# Mutations in a nanobody against an antibiotic biosynthesis monooxygenase

A lone tryptophan, set in a helix, distinguishes the site considered here on an antibiotic biosynthesis monooxygenase from a Verrucomicrobiota bacterium. All structures and changes in binding are computed predictions, not measurements.

Target, possibly one domain of the protein: MKNMCTVIACFYAKPEKALELEKILQNFVVQTRQESGCVNYDLHQSDDDPNVFVFYENWRSREDWDVHNQRPFLTSFLEKRTDYLTKEIEVTTYTMLSEYNKGS

Starting nanobody: QVQLVESGGGLVQAGDSLRVSCAGSGFKFSIYRMGWFRQAPGKEREFVASIQLGPDTEYADSVRGRFTISRDNAESMMYLQMNSLKPEDTAVYYCAAAQWYTTNSRGPESYQYWGQGTQVTVSS

Co-folded model of the target and the binder:
Amino acid sequence: MKNMCTVIACFYAKPEKALELEKILQNFVVQTRQESGCVNYDLHQSDDDPNVFVFYENWRSREDWDVHNQRPFLTSFLEKRTDYLTKEIEVTTYTMLSEYNKGS
Amino acid sequence: QVQLVESGGGLVQAGDSLRVSCAGSGFKFSIYRMGWFRQAPGKEREFVASIQLGPDTEYADSVRGRFTISRDNAESMMYLQMNSLKPEDTAVYYCAAAQWYTTNSRGPESYQYWGQGTQVTVSS
Repeated sequence: MKNMCTVIACFYAKPEKALELEKILQNFVVQTRQESGCVNYDLHQSDDDPNVFVFYENWRSREDWDVHNQRPFLTSFLEKRTDYLTKEIEVTTYTMLSEYNKGS
Repeated sequence: QVQLVESGGGLVQAGDSLRVSCAGSGFKFSIYRMGWFRQAPGKEREFVASIQLGPDTEYADSVRGRFTISRDNAESMMYLQMNSLKPEDTAVYYCAAAQWYTTNSRGPESYQYWGQGTQVTVSS
């Protein structure tokens, strides 16, 4: 069973800050994958716009994701986000209706 | 603990301006979406305005162009400047806060913390 929480989070970098932002987001990957509720946490760069980064995430529960959102590395970045981003982070959540397939 | 305290309400005449304020404490104000809602007697609480962590704002159609929401993260304050007030703006105005990742800015169910409200009365 379970109704996993899927999250898509989009970050829009200032062009001059994109490389620095990617380093920060790579550290998010390292930190987040250590969380027991994290099923996957994958960082992507848009093929069409190198300044757009996307996390594709699956969490065992919405509650686990809520805990993640209070982690200091994330909240500290949020306080400084305007130094890096051209607009607010776009976050959407989904309930996984099919069974999770880890790909053998 | 988390507190949201509104102030600045009062009795004014139609056409007047009024500024209401919300002081936040007990949480990291700068990483919360903030909103104003209002409730007139016998009616449901309705959305007035919201402001994201930064300057992105959203307004109910009935107040667009007359009301301005703003925030001062350094002082943990949110404001609602209300111009050209009408009798139909009479209501208790509530300050509300939601987690930064909340997507529905207009729904009261998306907001986790609420103030006690401040009365705004606009006489004709």

Numbering is sequential along each chain, with no antibody scheme. The target's tryptophan, W65, belongs to a largely helical stretch ending at T82, followed by a loop (L85 to I89) and a strand (E90 to T92). The nanobody initially contacts the helical stretch through CDR1, target R81 and E88 through CDR2, and W65 and nearby hydrophobic residues through CDR3. Each round mutates the template, meaning the best design so far.

## Round 1: S30Y

Judged against the template, S30Y confers diminished predicted binding. In CDR1, S30 only grazes target E79 and R81. The tyrosine variant has no reliable pose, so crowding by the ring is only a possibility.

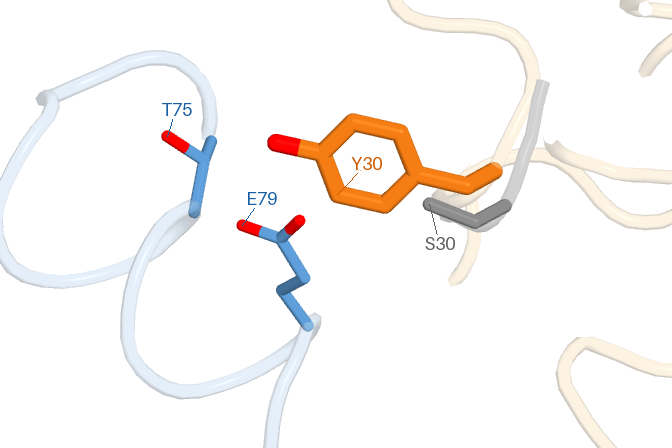
S30Y near target T75 and E79, with the old side chain gray, the new one orange and target residues blue. Dashes in these pictures mark polar contacts in a single prediction; the text counts only contacts that most of the models share.

## Round 2: Y101G

Once Y101G is made, the modelled interaction is undermined. In CDR3, Y101 lies against target W65 and N69 and hydrogen-bonds to D66. Glycine has no side chain to replace these contacts, and the variant cannot be placed confidently.

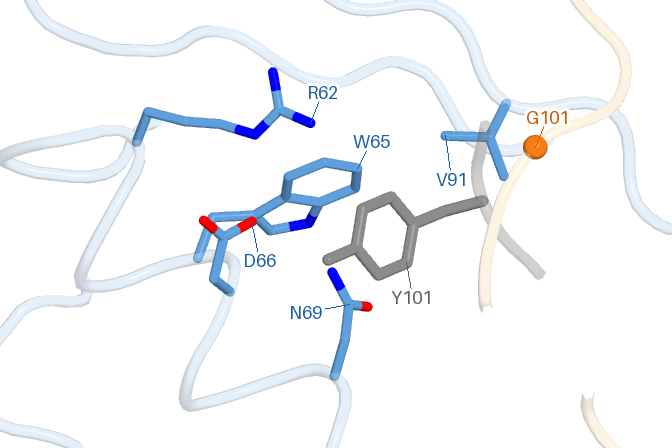
Y101G laid onto the earlier design's pose, with target R62, W65, D66, N69 and V91.

## Round 3: L53Q and W100S

For predicted binding, L53Q with W100S is harmful. L53 in CDR2 rests on target R81 and hydrogen-bonds to it through the backbone, while W100 in CDR3 covers L74, L78, I89 and V91. No dependable pose emerges. Losing that hydrophobic cover is a plausible cause, but neither mutation is isolated.

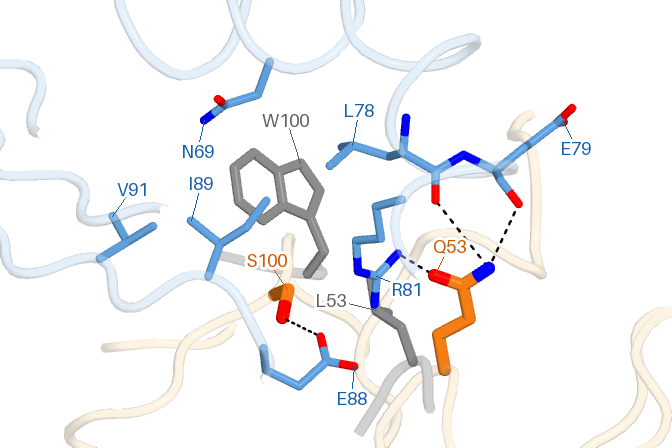
W100S and L53Q with target N69, L78, R81, E88, I89 and V91.

## Round 4: D56W

Relative to the template, D56W improves predicted binding and is carried forward. In CDR2, D56 holds a negative charge near target E88, whereas tryptophan spreads across R81, T82 and L85 through E88. Relieved repulsion and added packing probably both help. Elsewhere, binder R33 gains a salt bridge with E88, S30 hydrogen-bonds to E79, and L53 reaches T82.

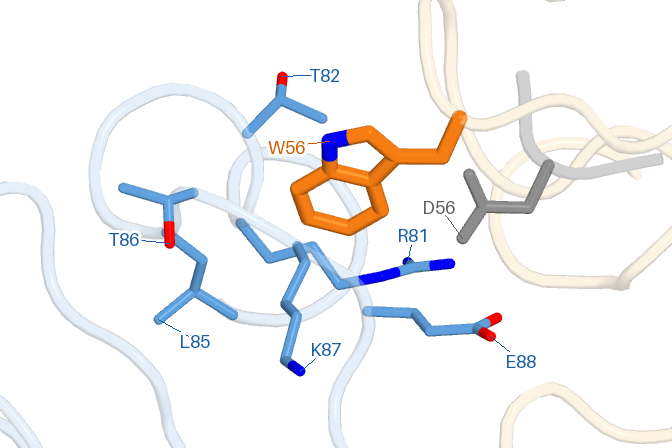
D56W with target R81, T82, L85, T86, K87 and E88.

## Round 5: L53G

With L53G, the computed interaction is strengthened, and the mutation joins the template. Leucine's packing on target R81 and T82 dwindles to slight contact, and binder R33 loses its salt bridge. However, W56 gains a hydrogen bond to the target's T86 backbone, suggesting that glycine lets CDR2 settle more favorably.

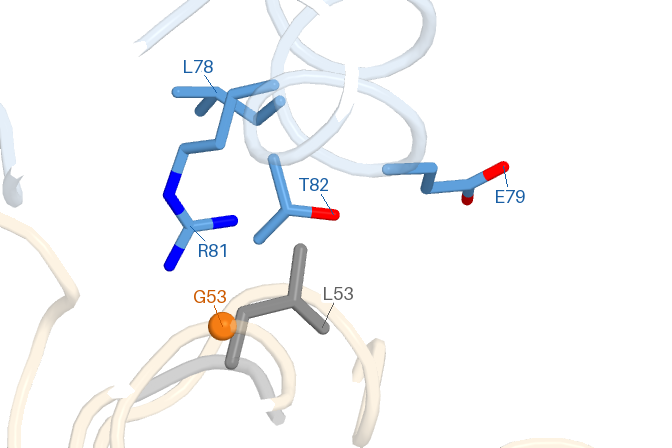
L53G with target L78, E79, R81 and T82.

## Round 6: I31F and G54P

Together, I31F and G54P are predicted to harm binding. Phenylalanine in CDR1 keeps isoleucine's contacts with target L78 and E79 and adds T75. Proline in CDR2, like glycine, merely brushes T82. These contacts do not explain the loss or assign it to either mutation.

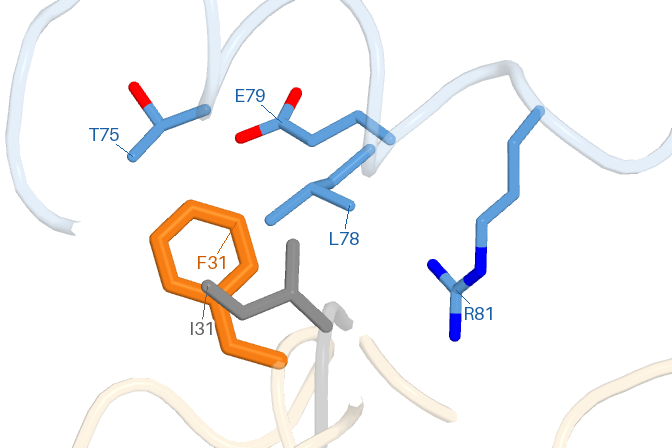
I31F with target T75, L78, E79 and R81.

## Round 7: G54Y

Compared with the template, G54Y leaves predicted binding about the same. A marginal contact with target T82 becomes a backbone hydrogen bond, and binder R33 regains its salt bridge with E88. The position evidently accepts a ring, but the mutation is not kept.

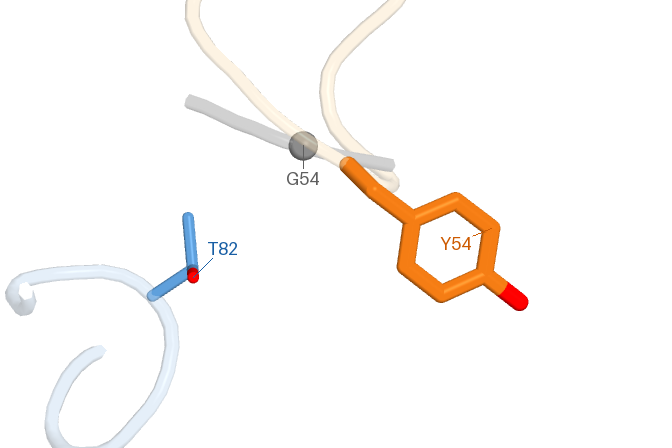
G54Y beside target T82.

## Round 8: I31S and Q52N

Once I31S and Q52N are made, the modelled interaction is roughly preserved. Serine gives up isoleucine's packing on target L78 and E79. Asparagine in CDR2 retains glutamine's contact with E88 and hydrogen-bonds to R81 and E88, while binder W56 loses its hold on T86. Gains and losses may cancel, and the template stands.

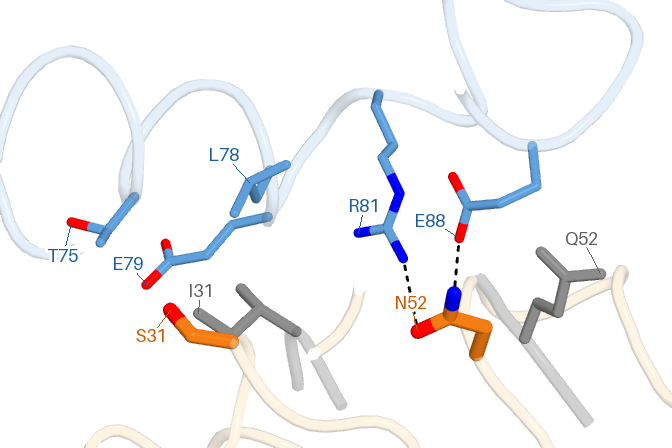
I31S and Q52N with target T75, L78, E79, R81 and E88.

## Round 9: W56D

For predicted binding, the reversion W56D is detrimental. Tryptophan's broad contact with the target loop and its bond to the T86 backbone disappear, and a like charge returns beside E88. A new backbone hydrogen bond from binder G54 to E88 apparently cannot compensate.

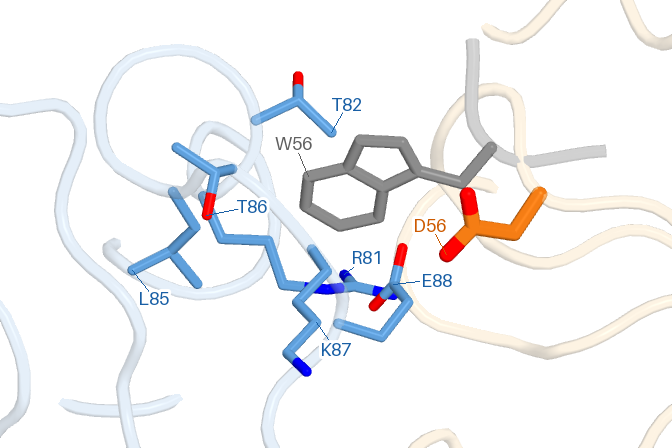
W56D with target R81, T82, L85, T86, K87 and E88.

## Round 10: Y101P

Set against the template, Y101P reduces predicted binding. Tyrosine lies on target W65, N69 and V91, whereas proline only skims V91. Binder W100 picks up W65 and N69, seemingly too little to offset the shorter side chain.

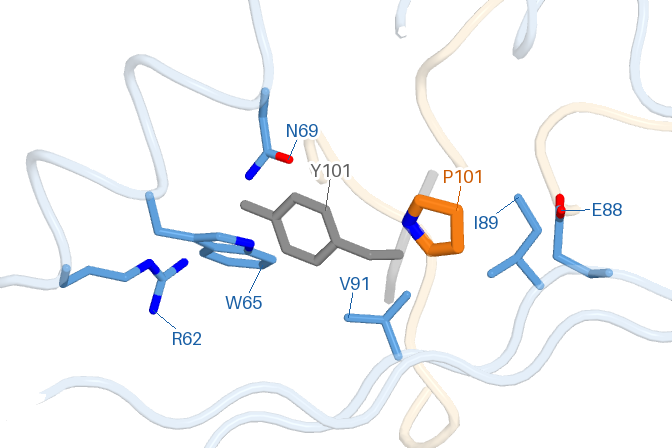
Y101P with target R62, W65, N69, E88, I89 and V91.

## Round 11: S30R and I31K

With S30R and I31K, the computed interaction is severely undermined, and no credible pose remains. Long, positive side chains replace a serine near target E79 and R81 and an isoleucine resting on L78 and E79. Repulsion from R81 or lost hydrophobic contact could contribute, but the mutations cannot be separated.

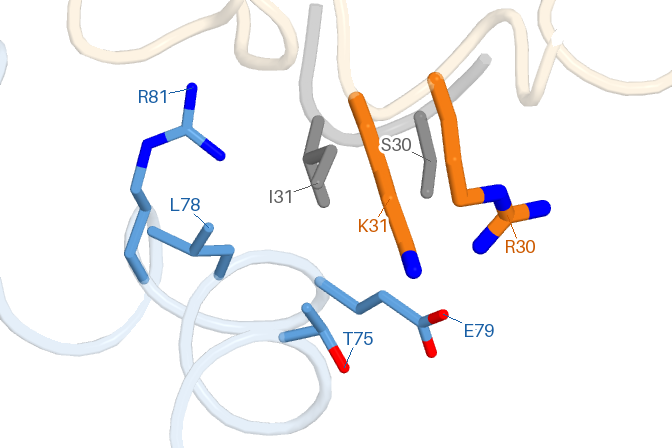
I31K and S30R with target T75, L78, E79 and R81.

## Round 12: Y101G

On the current template, Y101G is predicted to be very harmful to binding. Tyrosine's packing on target W65, N69 and V91 fades to faint contact, although binder W100 reaches N69. As in round 2, the position appears to need a substantial side chain.

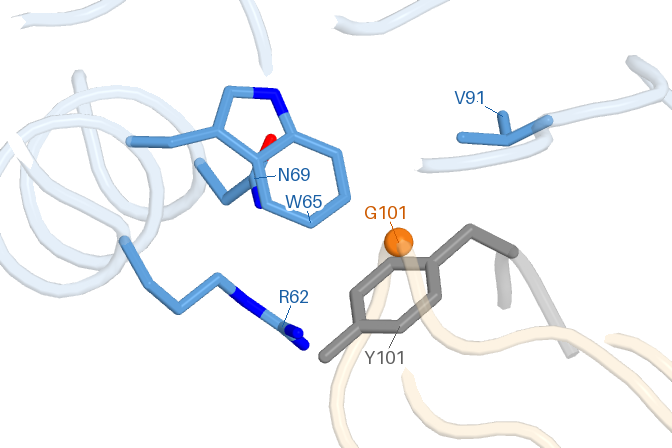
Y101G with target R62, W65, N69 and V91.

## Round 13: Q52W

Judged against the template, Q52W confers essentially no change in predicted binding and is not retained. Tryptophan rests on target E88 as glutamine does, so its extra bulk finds no new partner.

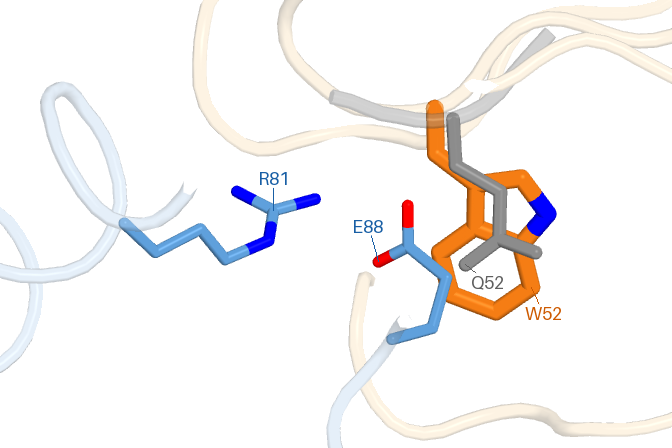
Q52W with target R81 and E88.

## Round 14: G53L and Y101P

Once G53L and Y101P are made, the modelled interaction is greatly weakened, with no trustworthy pose. The pair restores bulk near target R81 and T82 and removes the ring from W65, N69 and V91. Rounds 5 and 10 disfavor each residue separately, so both probably contribute.

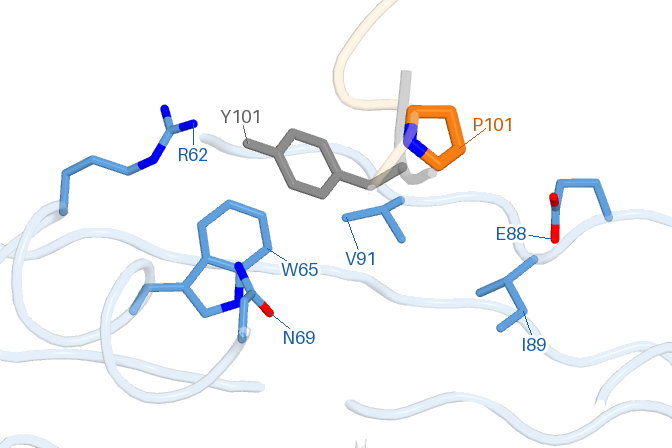
Y101P with target R62, W65, N69, E88, I89 and V91.

## Round 15: T103L

For predicted binding, T103L is inconsequential, and the template is unchanged. In CDR3, threonine's slight contact with target V91 gives way to leucine lying against E90. A hydrophobic side chain presumably gains little from this charged neighbor.

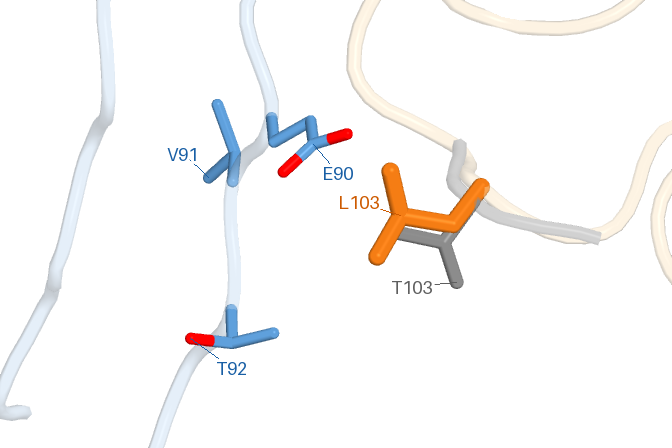
T103L with target E90, V91 and T92.

## Round 16: Q52G

Relative to the template, Q52G confers improved predicted binding and is adopted. Glutamine's packing on target E88 is largely lost, but the backbone of binder G53 now hydrogen-bonds to E88. Since asparagine (with I31S) and tryptophan bring no net gain here, the benefit may come from glycine's backbone freedom.

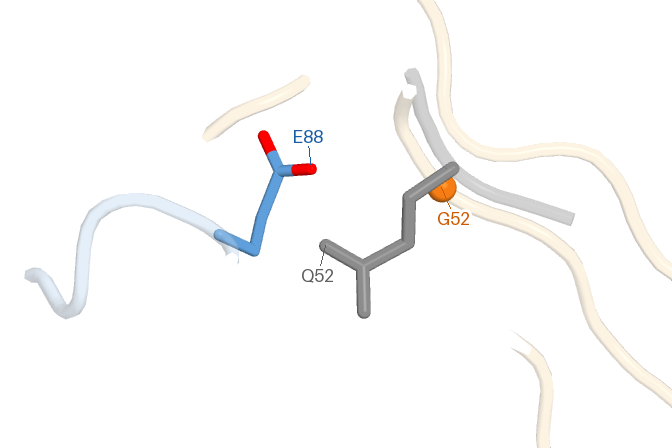
Q52G beside target E88.

## Round 17: W100F

With W100F, the computed interaction is weakened. Phenylalanine keeps target L78 and I89 and reaches N69, but loses V91. The smaller ring probably spans this hydrophobic patch less completely.

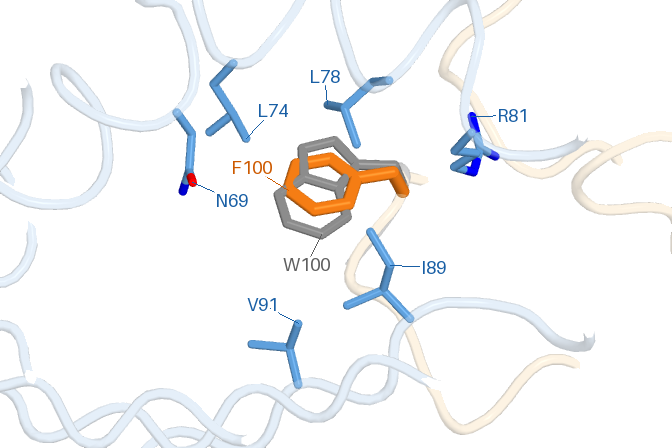
W100F with target N69, L74, L78, R81, I89 and V91.

## Round 18: S30N and Y101K

For predicted binding, S30N with Y101K is beneficial, and both are kept. Asparagine turns a slight contact with target R81 into a backbone hydrogen bond. Tyrosine's hydrogen bond to R62 and packing on W65, N69 and V91 are lost; lysine instead lies against E88, where its charge is complementary, and pairs backbone to backbone with V91.

Binder W100 takes over W65, and Q99 hydrogen-bonds to target Q70 and the N69 backbone. CDR3 thus appears to rearrange, though neither mutation can be credited alone.

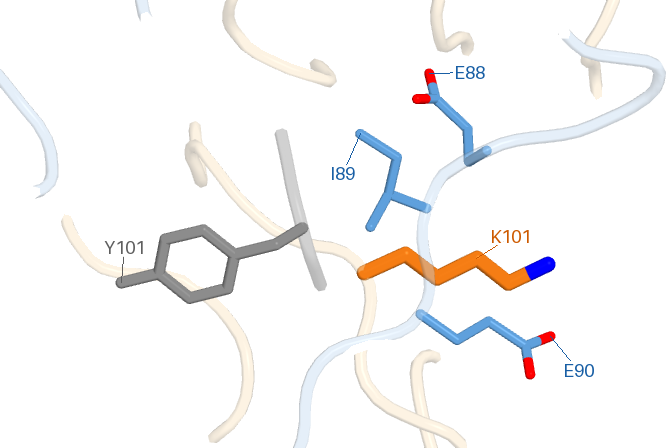
Y101K with target E88, I89 and E90, with the old binder laid onto the new pose.

## The resulting design

The best design carries S30N, Q52G, L53G, D56W and Y101K. It is predicted to bind far better than the start, with a confidently modelled interface.

Final sequence: QVQLVESGGGLVQAGDSLRVSCAGSGFKFNIYRMGWFRQAPGKEREFVASIGGGPWTEYADSVRGRFTISRDNAESMMYLQMNSLKPEDTAVYYCAAAQWKTTNSRGPESYQYWGQGTQVTVSS

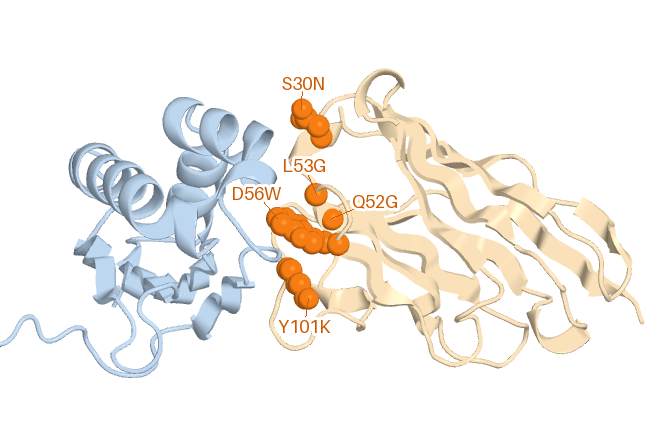
The final complex, with the target pale blue, the binder pale orange and side chains that differ from the start as orange spheres.

## What the target wants from a binder

The predictions favor two tryptophans as anchors. Binder W100 covers target W65, N69, L74, L78, I89 and V91, and even phenylalanine is a poorer substitute. Binder W56 spans target R81, T82 and L85 through E88 and hydrogen-bonds to the T86 backbone.

They also favor glycine at binder positions 52 and 53, apparently letting the backbone approach target E88. Position 101 suits a long side chain, either tyrosine against W65 or, alongside N30, lysine against E88. In CDR1, modestly sized N30 and hydrophobic I31 meet the helical surface from T75 to R81. The single substitutions tried at positions 54 and 103 offer no advantage.

The predictions disfavor aspartate at binder position 56, glycine or proline at 101, smaller residues at 100 and tyrosine at 30. They also disfavor R30 with K31 and F31 with P54, each tested only as a pair.